# Mutants of a Nanobody Against a GyrI-like Domain-Containing Protein from Micrococcales

Target, GyrI-like domain-containing protein: MDEIRLMEVVEQPVAAVRARVPVEDLSRCIEQSLRTVLASVSARGARTAGPPFARYRAVAADAVDVEIGFPVDPVVEDSGEVISSTLPAARVVEAIHRGPYDHLAGAYAEIERWMFDHHLTPSEEMWEVYEAGPESDPDPNTWRTRIVWPTVALMLTERNPS

Starting nanobody, numbered sequentially along the chain: EVQLVESGGGLVQAGGSLRLFCAASGFTLDRYSIAWLRQAPGKRREWVALIDMFGDTDYADSVKDRFTISRDNAKNTVSLQMNSLKPEDTAIYFCARRSMFRVSLWGQGTQVTVSS

This is the structural model for those sequences.
Amino acid sequence: MDEIRLMEVVEQPVAAVRARVPVEDLSRCIEQSLRTVLASVSARGARTAGPPFARYRAVAADAVDVEIGFPVDPVVEDSGEVISSTLPAARVVEAIHRGPYDHLAGAYAEIERWMFDHHLTPSEEMWEVYEAGPESDPDPNTWRTRIVWPTVALMLTERNPS
Amino acid sequence: EVQLVESGGGLVQAGGSLRLFCAASGFTLDRYSIAWLRQAPGKRREWVALIDMFGDTDYADSVKDRFTISRDNAKNTVSLQMNSLKPEDTAIYFCARRSMFRVSLWGQGTQVTVSS
Repeated sequence: MDEIRLMEVVEQPVAAVRARVPVEDLSRCIEQSLRTVLASVSARGARTAGPPFARYRAVAADAVDVEIGFPVDPVVEDSGEVISSTLPAARVVEAIHRGPYDHLAGAYAEIERWMFDHHLTPSEEMWEVYEAGPESDPDPNTWRTRIVWPTVALMLTERNPS
Repeated sequence: EVQLVESGGGLVQAGGSLRLFCAASGFTLDRYSIAWLRQAPGKRREWVALIDMFGDTDYADSVKDRFTISRDNAKNTVSLQMNSLKPEDTAIYFCARRSMFRVSLWGQGTQVTVSS
């Protein structure tokens, strides 16, 4: 996994679909939702402003609330199941996972350990940005997923880091 | 070595109770969401209960009001109290560390068998 960084991100307007799905259906849901969002953005004469994303919210263990779509410019209005939303401005830990998607759980564990070692607490919400995938190259070692994970500083024990 | 180890499984009569334990080594549980999942013969693995790092809990509908997940940070364990057990609760029960919805560490599982 590429370097893990603490940084600030700005608010990003997006067009997205929201769904609550079983975890085992997530890949299919992402694929369908991206097609739906892209078609809607194109039909409105707008453009995507970056790679697709999936934003995950905390939910029950068997299901996840997900928001899936594209950054847009200009901002688009709600149309059918496609909504206007934002990725929040936040202080985040960011990392790039290179490789197949079924190795992402290991990347998450590395980021969580890094946050623990740096006295940072992972937020309950985070997002993945799919910068390169099977559509660009069939070799999974070329695939690139940017993990963007907002932090909550640990309590008062972080006020005087040695 | 980072691992989760389940214990407390066994054979129990319908209507009985059992308490499962999940012990962590190589890391502290108090900063993670911990889930119990189960897999019955011939079925997909399903979630049972979750306790997040703030202590909030959630349960599958099929076990709500019968099962209680709790954590003991001093012992670095999570437990699952299972009451009013039914034959359909028969399964291998797994403890899992979660990062969001993704399992970052699995236990090996412990068998629970509920006879009628």

Every structure and every verdict on binding below is a computed prediction of interface quality, with no experiment behind it.

## Gly26Gln/Phe101Leu

The Gly26Gln/Phe101Leu mutant, with one change in CDR1 and one in CDR3, was expected to be a weaker binder than the parent sequence, here the starting nanobody. Neither protein could be placed reliably on the target, so no contact explains the drop. Gln26 added a polar side chain where there had been none, and Leu101 replaced an aromatic ring with a smaller nonpolar group. The effects of the two changes cannot be separated. The parent sequence was kept.

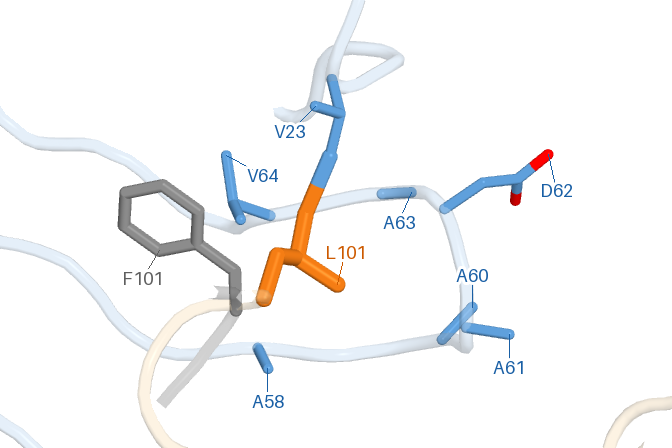
Close-up of Phe101Leu, with the old side chain in gray, the new one in orange and target residues including Val23, Ala61 and Val64 in blue. Only one of the repeated predictions is pictured each time, with dashes for its possible hydrogen bonds; a bond that most other predictions lack is treated as absent in the text.

## Leu50Phe/Arg102Asn

Predicted affinity fell for the Leu50Phe/Arg102Asn mutant, and the parent sequence stayed in place. Leu50 lies in CDR2 and Arg102 in CDR3. The first change enlarged a nonpolar side chain; the second removed a positive charge but kept a polar group. The model again gave no dependable placement before or after, so the cause remains open.

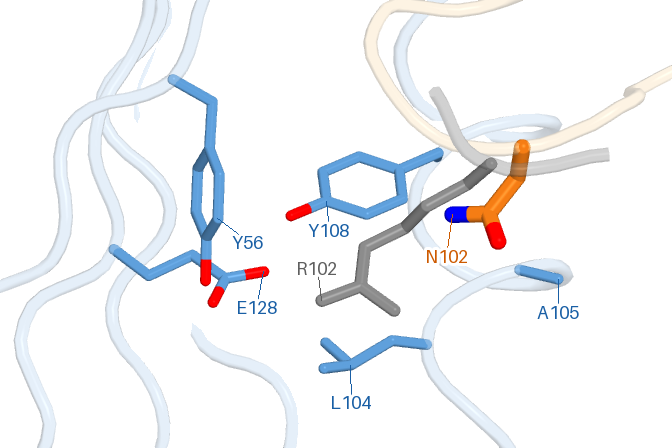
Close-up of Arg102Asn, with target residues including Leu104, Tyr108 and Glu128.

## Tyr32Ile/Ser99Arg

The Tyr32Ile/Ser99Arg mutant was less likely to bind than the parent sequence, by the model, and was not carried forward. In CDR1, Ile32 lacked the aromatic ring and hydroxyl of Tyr32. In CDR3, Arg99 was much larger than Ser99 and carried a positive charge. With no trustworthy interface for either protein, the contacts cannot show which change mattered.

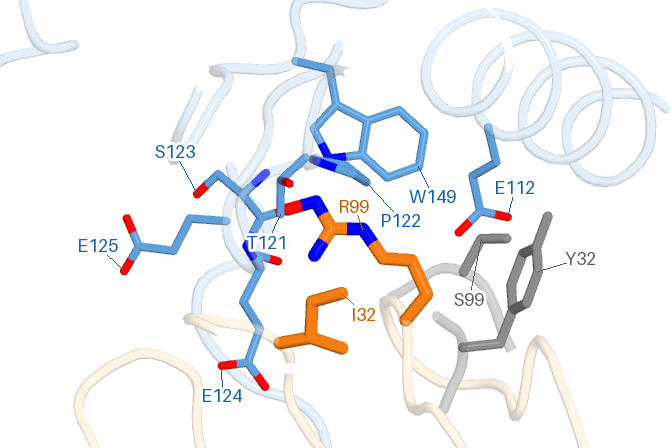
Close-up of Tyr32Ile and Ser99Arg, with target residues including Glu112, Glu124 and Trp149.

## Tyr32Arg/Ser99Asn

The Tyr32Arg/Ser99Asn mutant was also predicted to have lower affinity than the parent sequence, which remained the starting nanobody. Arg32 brought a positive charge to CDR1, while Asn99 kept CDR3 polar at that position with a somewhat larger side chain. Both proteins lacked a settled position on the target, so this result says little about either change alone.

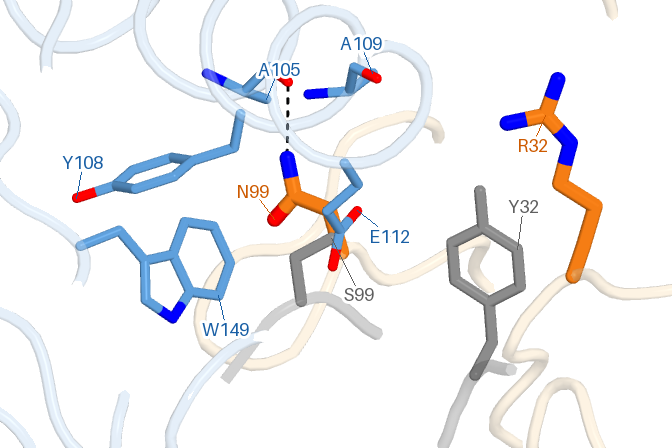
Close-up of Tyr32Arg and Ser99Asn, with target residues including Tyr108, Glu112 and Trp149.

## Met100Gly/Phe101Pro

The Met100Gly/Phe101Pro mutant was predicted to be a stronger binder than the parent sequence, and it became the new parent. Both changes were in CDR3. The starting nanobody had no reliable interface for comparison, but in the mutant Pro101 rested against the target's Tyr56, Tyr108 and Met126. Gly100 made only marginal contact with Tyr108, Glu112, Met126 and Trp149.

A compact, nonpolar proline plausibly suits this largely aromatic and nonpolar patch. The two changes came together, however, so neither can claim the gain.

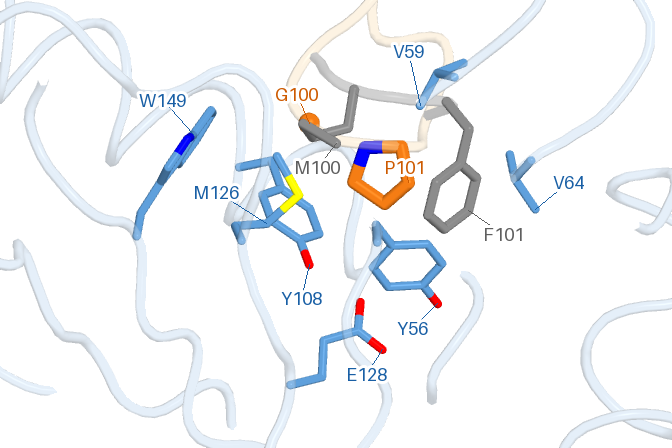
Close-up of Met100Gly and Phe101Pro, with target residues including Tyr56, Tyr108, Met126 and Trp149.

## Tyr32Arg/Asp58Ser

Predicted affinity rose by a large margin in the Tyr32Arg/Asp58Ser mutant, which replaced the parent sequence. In CDR1, Tyr32 had packed against the target's Glu112. Arg32 formed a salt bridge with that residue and also lay against Phe116. In CDR2, Asp58 had packed on the target's Ala60, whereas the side chain of Ser58 hydrogen-bonded to the backbone of Ala61. The neighboring Leu50 gained contact with Ala61 as well.

Opposite charges at Arg32 and Glu112 offer a likely part of the explanation, but the share due to Ser58 is unknown. Arg32 had also appeared in a weaker mutant, alongside Asn99 and the original CDR3 residues 100 and 101, so its value may depend on its surroundings.

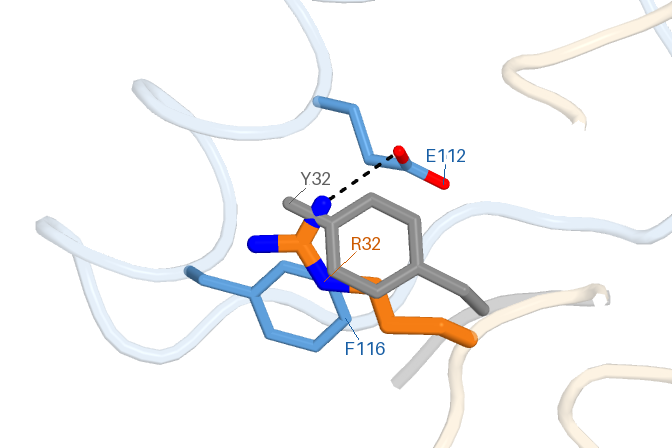
Close-up of Tyr32Arg, with target residues Glu112 and Phe116.

## Phe54Met/Tyr59Val

The Phe54Met/Tyr59Val mutant was predicted to be tolerated, with affinity essentially unchanged, and the parent sequence was retained. Both positions are in CDR2. Phe54 had packed on the target's Glu124, and Met54 held no lasting contact. Tyr59 and Val59 each made only slight contact with Ala61. The lost Phe54 contact was therefore probably not important in this setting, though an offsetting effect from Val59 cannot be excluded.

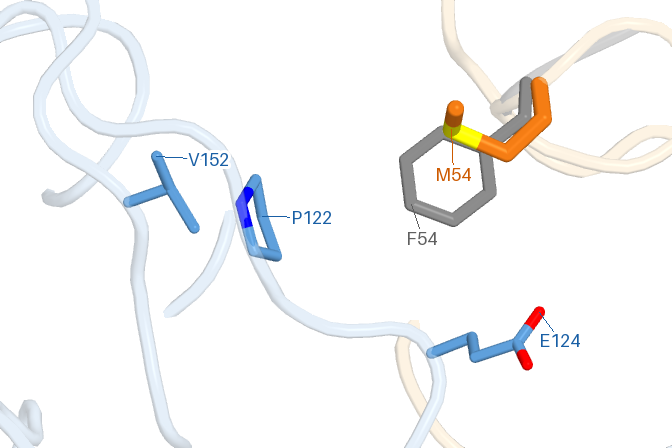
Close-up of Phe54Met, with target residues Pro122, Glu124 and Val152.

## Asp30Tyr

The Asp30Tyr mutant was also predicted to bind about as well as the parent sequence, and the change was not carried forward. Asp30, in CDR1, had no stable partner on the target. Tyr30 reached Pro161, near the end of the target chain. Tyrosine and proline can pack favorably, but here the added contact apparently contributed little.

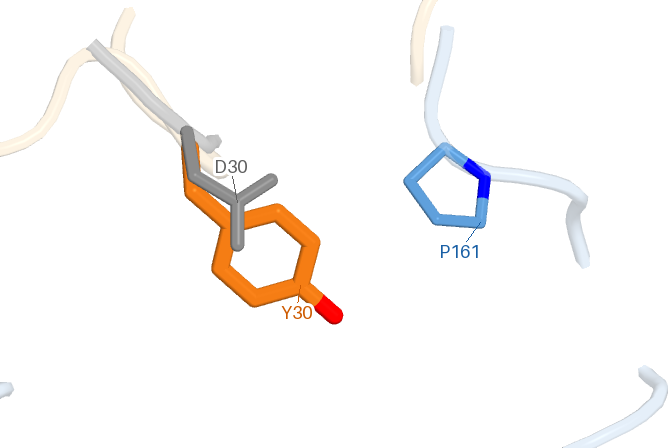
Close-up of Asp30Tyr, with target residue Pro161.

## Arg102Tyr

The Arg102Tyr mutant was more likely to bind than the parent sequence, by the model, and it became the new parent. In CDR3, Arg102 had packed on the target's Leu104, Ala105 and Tyr108 and formed a salt bridge with Glu128. Tyr102 kept all three packing contacts, added packing on Glu128, and exchanged the salt bridge for a hydrogen bond to the same residue.

The nanobody also shifted on the target. Phe27 gained Phe116, Leu50 gained Val59, and Met53 gained Glu124. In return, Arg32 lost its packing on Phe116, Arg44 lost a salt bridge with Glu24, and Phe54 lost Glu124. An aromatic side chain with a polar group probably suits this mixed surface, although the shift may account for some of the gain.

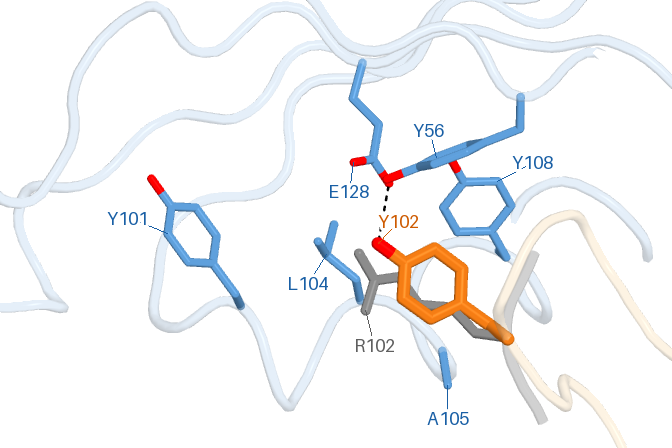
Close-up of Arg102Tyr, with target residues including Leu104, Ala105, Tyr108 and Glu128.

## Phe27Ile/Ser58Met

The Phe27Ile/Ser58Met mutant was predicted to be badly damaging, and the parent sequence was kept. In CDR1, Phe27 had packed on the target's Phe116; Ile27 packed on Glu112 instead. In CDR2, Ser58 had packed on Ala60 and hydrogen-bonded through its side chain to the backbone of Ala61. Met58 packed on Val59.

The binding pose moved, costing Leu50 its contacts with Val59 and Ala61 and Arg98 its packing on Val59. Methionine cannot replace serine's side-chain hydrogen bond, which may have contributed, but the paired changes leave the main cause uncertain.

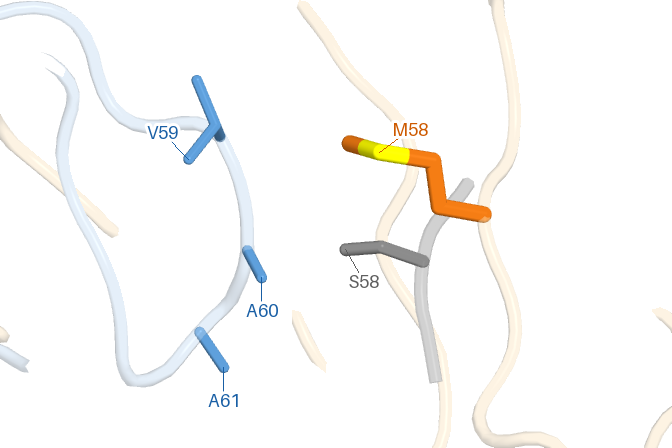
Close-up of Ser58Met, with target residues Val59, Ala60 and Ala61.

## Leu50Asp

Predicted affinity was far lower for the Leu50Asp mutant, so the parent sequence stood. Leu50, in CDR2, had packed on the target's Val59, Ala60 and Ala61. Asp50 kept only a faint contact with Ala61. A charged side chain is a poor match for this small nonpolar patch, which likely explains much of the loss.

The pose shifted too. Phe27 lost Phe116, Ser58 lost its hydrogen bond to the backbone of Ala61, and Arg97 lost its packing on Glu112. New packing by Ser99 on Ala109 and by Pro101 on Tyr108 did not compensate.

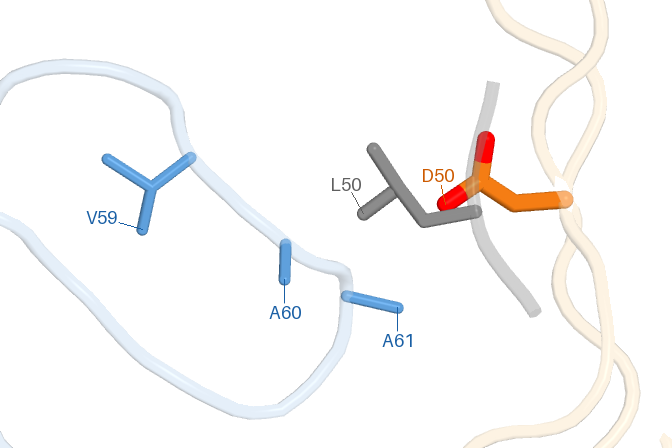
Close-up of Leu50Asp, with target residues Val59, Ala60 and Ala61.

## Ser104Asp

The Ser104Asp mutant was expected to be a much weaker binder than the parent sequence, and it was set aside. Ser104, in CDR3, had packed on the target's Ala109 and hydrogen-bonded to Glu112. Asp104 packed on Ala105 instead. Placing a negative charge close to Glu112 was probably unfavorable.

As the pose changed, Phe27 lost Phe116, Arg97 lost its packing on Glu112, and Arg98 lost a side-chain hydrogen bond to the backbone of Ala63.

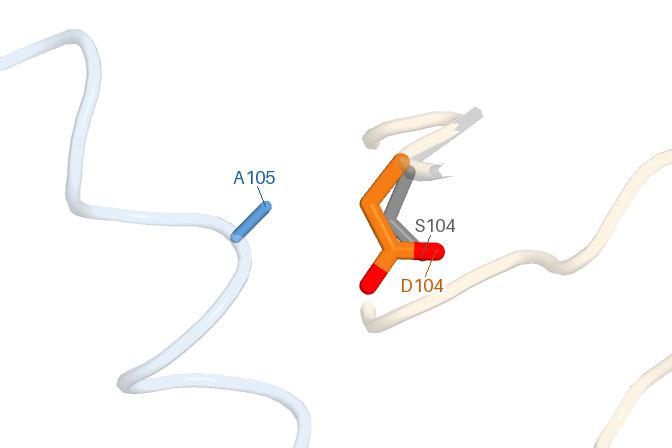
Close-up of Ser104Asp, with the old binder laid onto the new pose and target residue Ala105 drawn.

## Pro101Phe/Tyr102Arg

The Pro101Phe/Tyr102Arg mutant fell far below the parent sequence in predicted affinity and was not adopted. Both changes restored residues of the starting nanobody in CDR3. Pro101 had packed on the target's Leu26 and Tyr56, while Tyr102 had packed on Leu104, Ala105, Tyr108 and Glu128 and hydrogen-bonded to Glu128.

The mutant had no dependable placement, so its contacts cannot be compared. Arg102 had been compatible with a modelled interface when Pro101 was present, which makes the bulkier Phe101 a possible source of trouble, though not a proven one.

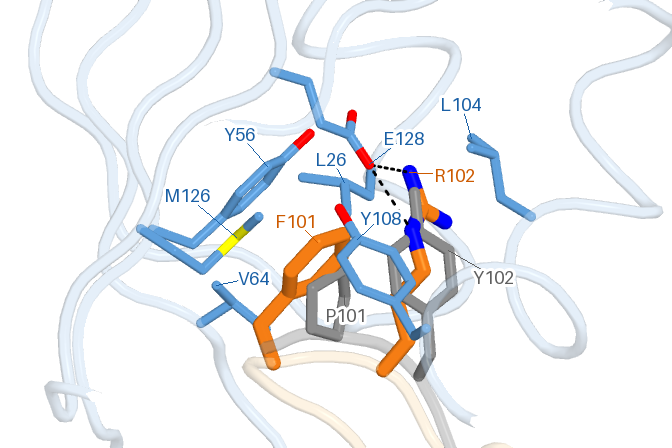
Close-up of Pro101Phe and Tyr102Arg, with target residues including Leu26, Tyr56, Tyr108 and Glu128.

## Arg31Lys

The Arg31Lys mutant was predicted to be strongly damaging, leaving the parent sequence unchanged. In CDR1, Arg31 had packed on the target's Thr121 and formed a salt bridge with Glu158. Lys31 kept the positive charge but held neither contact. Charge alone was therefore apparently not enough; arginine's larger side chain may matter here.

Other contacts changed as well. Arg98 lost its hydrogen bond to the backbone of Ala63, Ser99 lost Trp149, and Pro101 exchanged Leu26 for Tyr108.

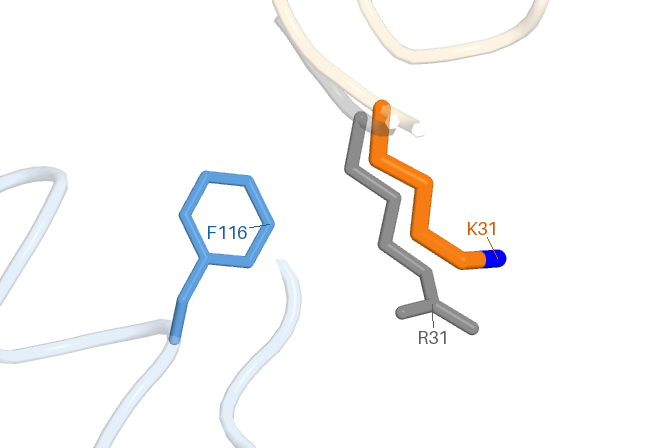
Close-up of Arg31Lys, with the old binder laid onto the new pose and target residue Phe116 drawn.

## Tyr59Gly/Arg98Leu

Predicted affinity dropped sharply for the Tyr59Gly/Arg98Leu mutant, and the parent sequence was retained. In CDR2, Tyr59 and Gly59 both made only slight contact with the target's Ala61. In CDR3, Arg98 had packed on Val59 and hydrogen-bonded through its side chain to the backbone of Ala60 and Ala63. Leu98 only grazed Val59 and Glu112.

Leucine's side chain cannot form hydrogen bonds, a likely reason for much of the loss, although Gly59 may have contributed. Tyr102 also lost its packing on Glu128, while Phe54 gained contact with Glu124.

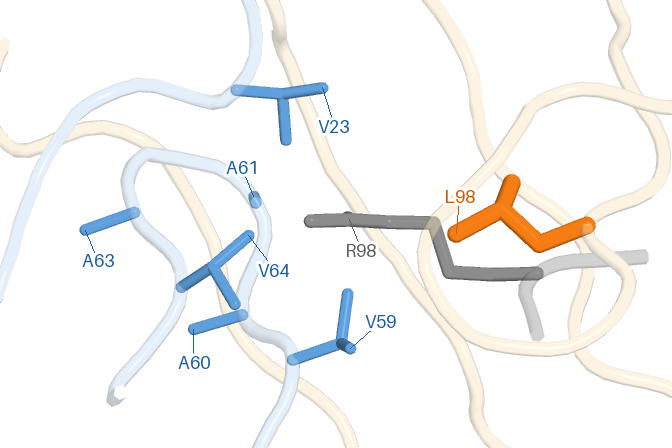
Close-up of Arg98Leu, with target residues including Val59, Ala60, Ala61 and Ala63.

## Tyr59Trp/Ser104Tyr

The Tyr59Trp/Ser104Tyr mutant was much less likely to bind than the parent sequence, by the model, and was not carried forward. Tyr59, in CDR2, had made slight contact with the target's Ala61. Ser104, in CDR3, had packed on Ala109 and hydrogen-bonded to Glu112. No reliable interface remained for the mutant. Both new side chains were larger, so crowding is possible, but the model does not show where it would arise.

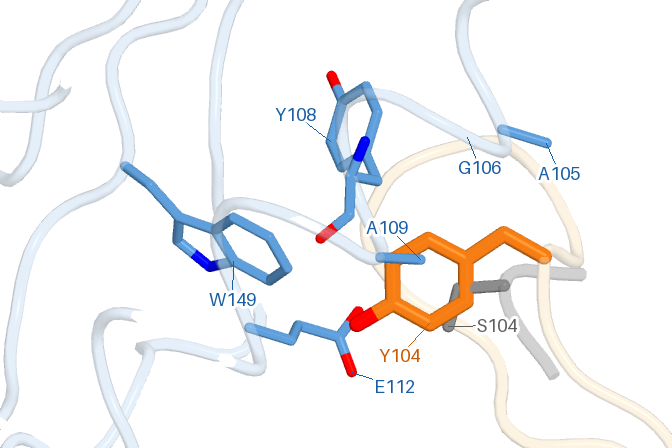
Close-up of Ser104Tyr, laid onto the earlier design's pose, with target residues including Ala105, Ala109 and Glu112.

## Phe27Met/Ser58Phe

The Phe27Met/Ser58Phe mutant was predicted to have far lower affinity than the parent sequence, which was kept. Phe27 had packed on the target's Phe116, and Ser58 had packed on Ala60 and hydrogen-bonded through its side chain to the backbone of Ala61. Neither Met27 nor Phe58 held a stable contact.

Leu50 lost Val59, Ala60 and Ala61, while Thr28 gained Phe116. Replacing the small polar Ser58 with a bulky nonpolar residue may have disturbed this region, but the contribution of Met27 cannot be separated.

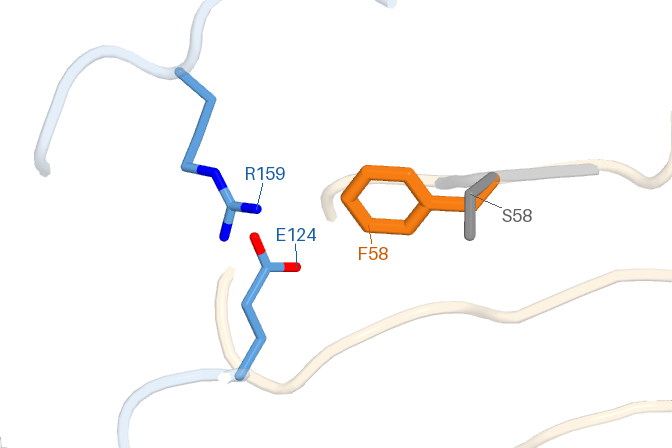
Close-up of Ser58Phe, with the old binder laid onto the new pose and target residues Glu124 and Arg159 drawn.

## The Final Design

The best design overall was the Arg102Tyr mutant, which also carried Tyr32Arg, Asp58Ser, Met100Gly and Phe101Pro. Its predicted affinity was far higher than that of the starting nanobody, with moderate confidence in the modelled interface.

Final nanobody: EVQLVESGGGLVQAGGSLRLFCAASGFTLDRRSIAWLRQAPGKRREWVALIDMFGDTSYADSVKDRFTISRDNAKNTVSLQMNSLKPEDTAIYFCARRSGPYVSLWGQGTQVTVSS

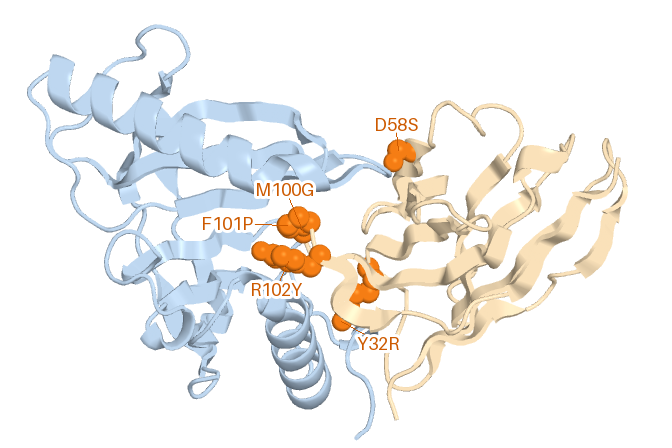
The whole final complex, with the target in pale blue, the binder in pale orange and the side chains that differ from the start as orange spheres.

## What This Target Favors in a Binder

The predictions favored a nonpolar side chain at position 50, facing the target's Val59, Ala60 and Ala61. Leucine served well there, and aspartate alone was strongly damaging. Beside it, the small polar Ser58 and the hydrogen-bonding Arg98 appeared useful, though the replacements tested at both positions came with other changes.

Around the target's Glu112, the final model favored Arg97, which formed a salt bridge, and Ser99 and Ser104, which formed hydrogen bonds. Added negative charge at position 104 is best avoided. Arg31 also seemed important, since even lysine was a poor substitute. The role of Arg32 was less certain: it arrived with a large gain, but made no notable contact in the final model.

In CDR3, the predictions favored compact, nonpolar Pro101 near Leu26 and Tyr56, and aromatic, polar Tyr102 near Leu104, Ala105, Tyr108 and Glu128. Only the step from arginine to tyrosine at position 102 was tested alone. Phe27 likewise looked suited to Phe116, with the same caution about paired changes.

Positions 30 and 54 appeared more forgiving. Asp52 lay close to the target's Glu124, a pairing of like charges that was never tested and may merit attention.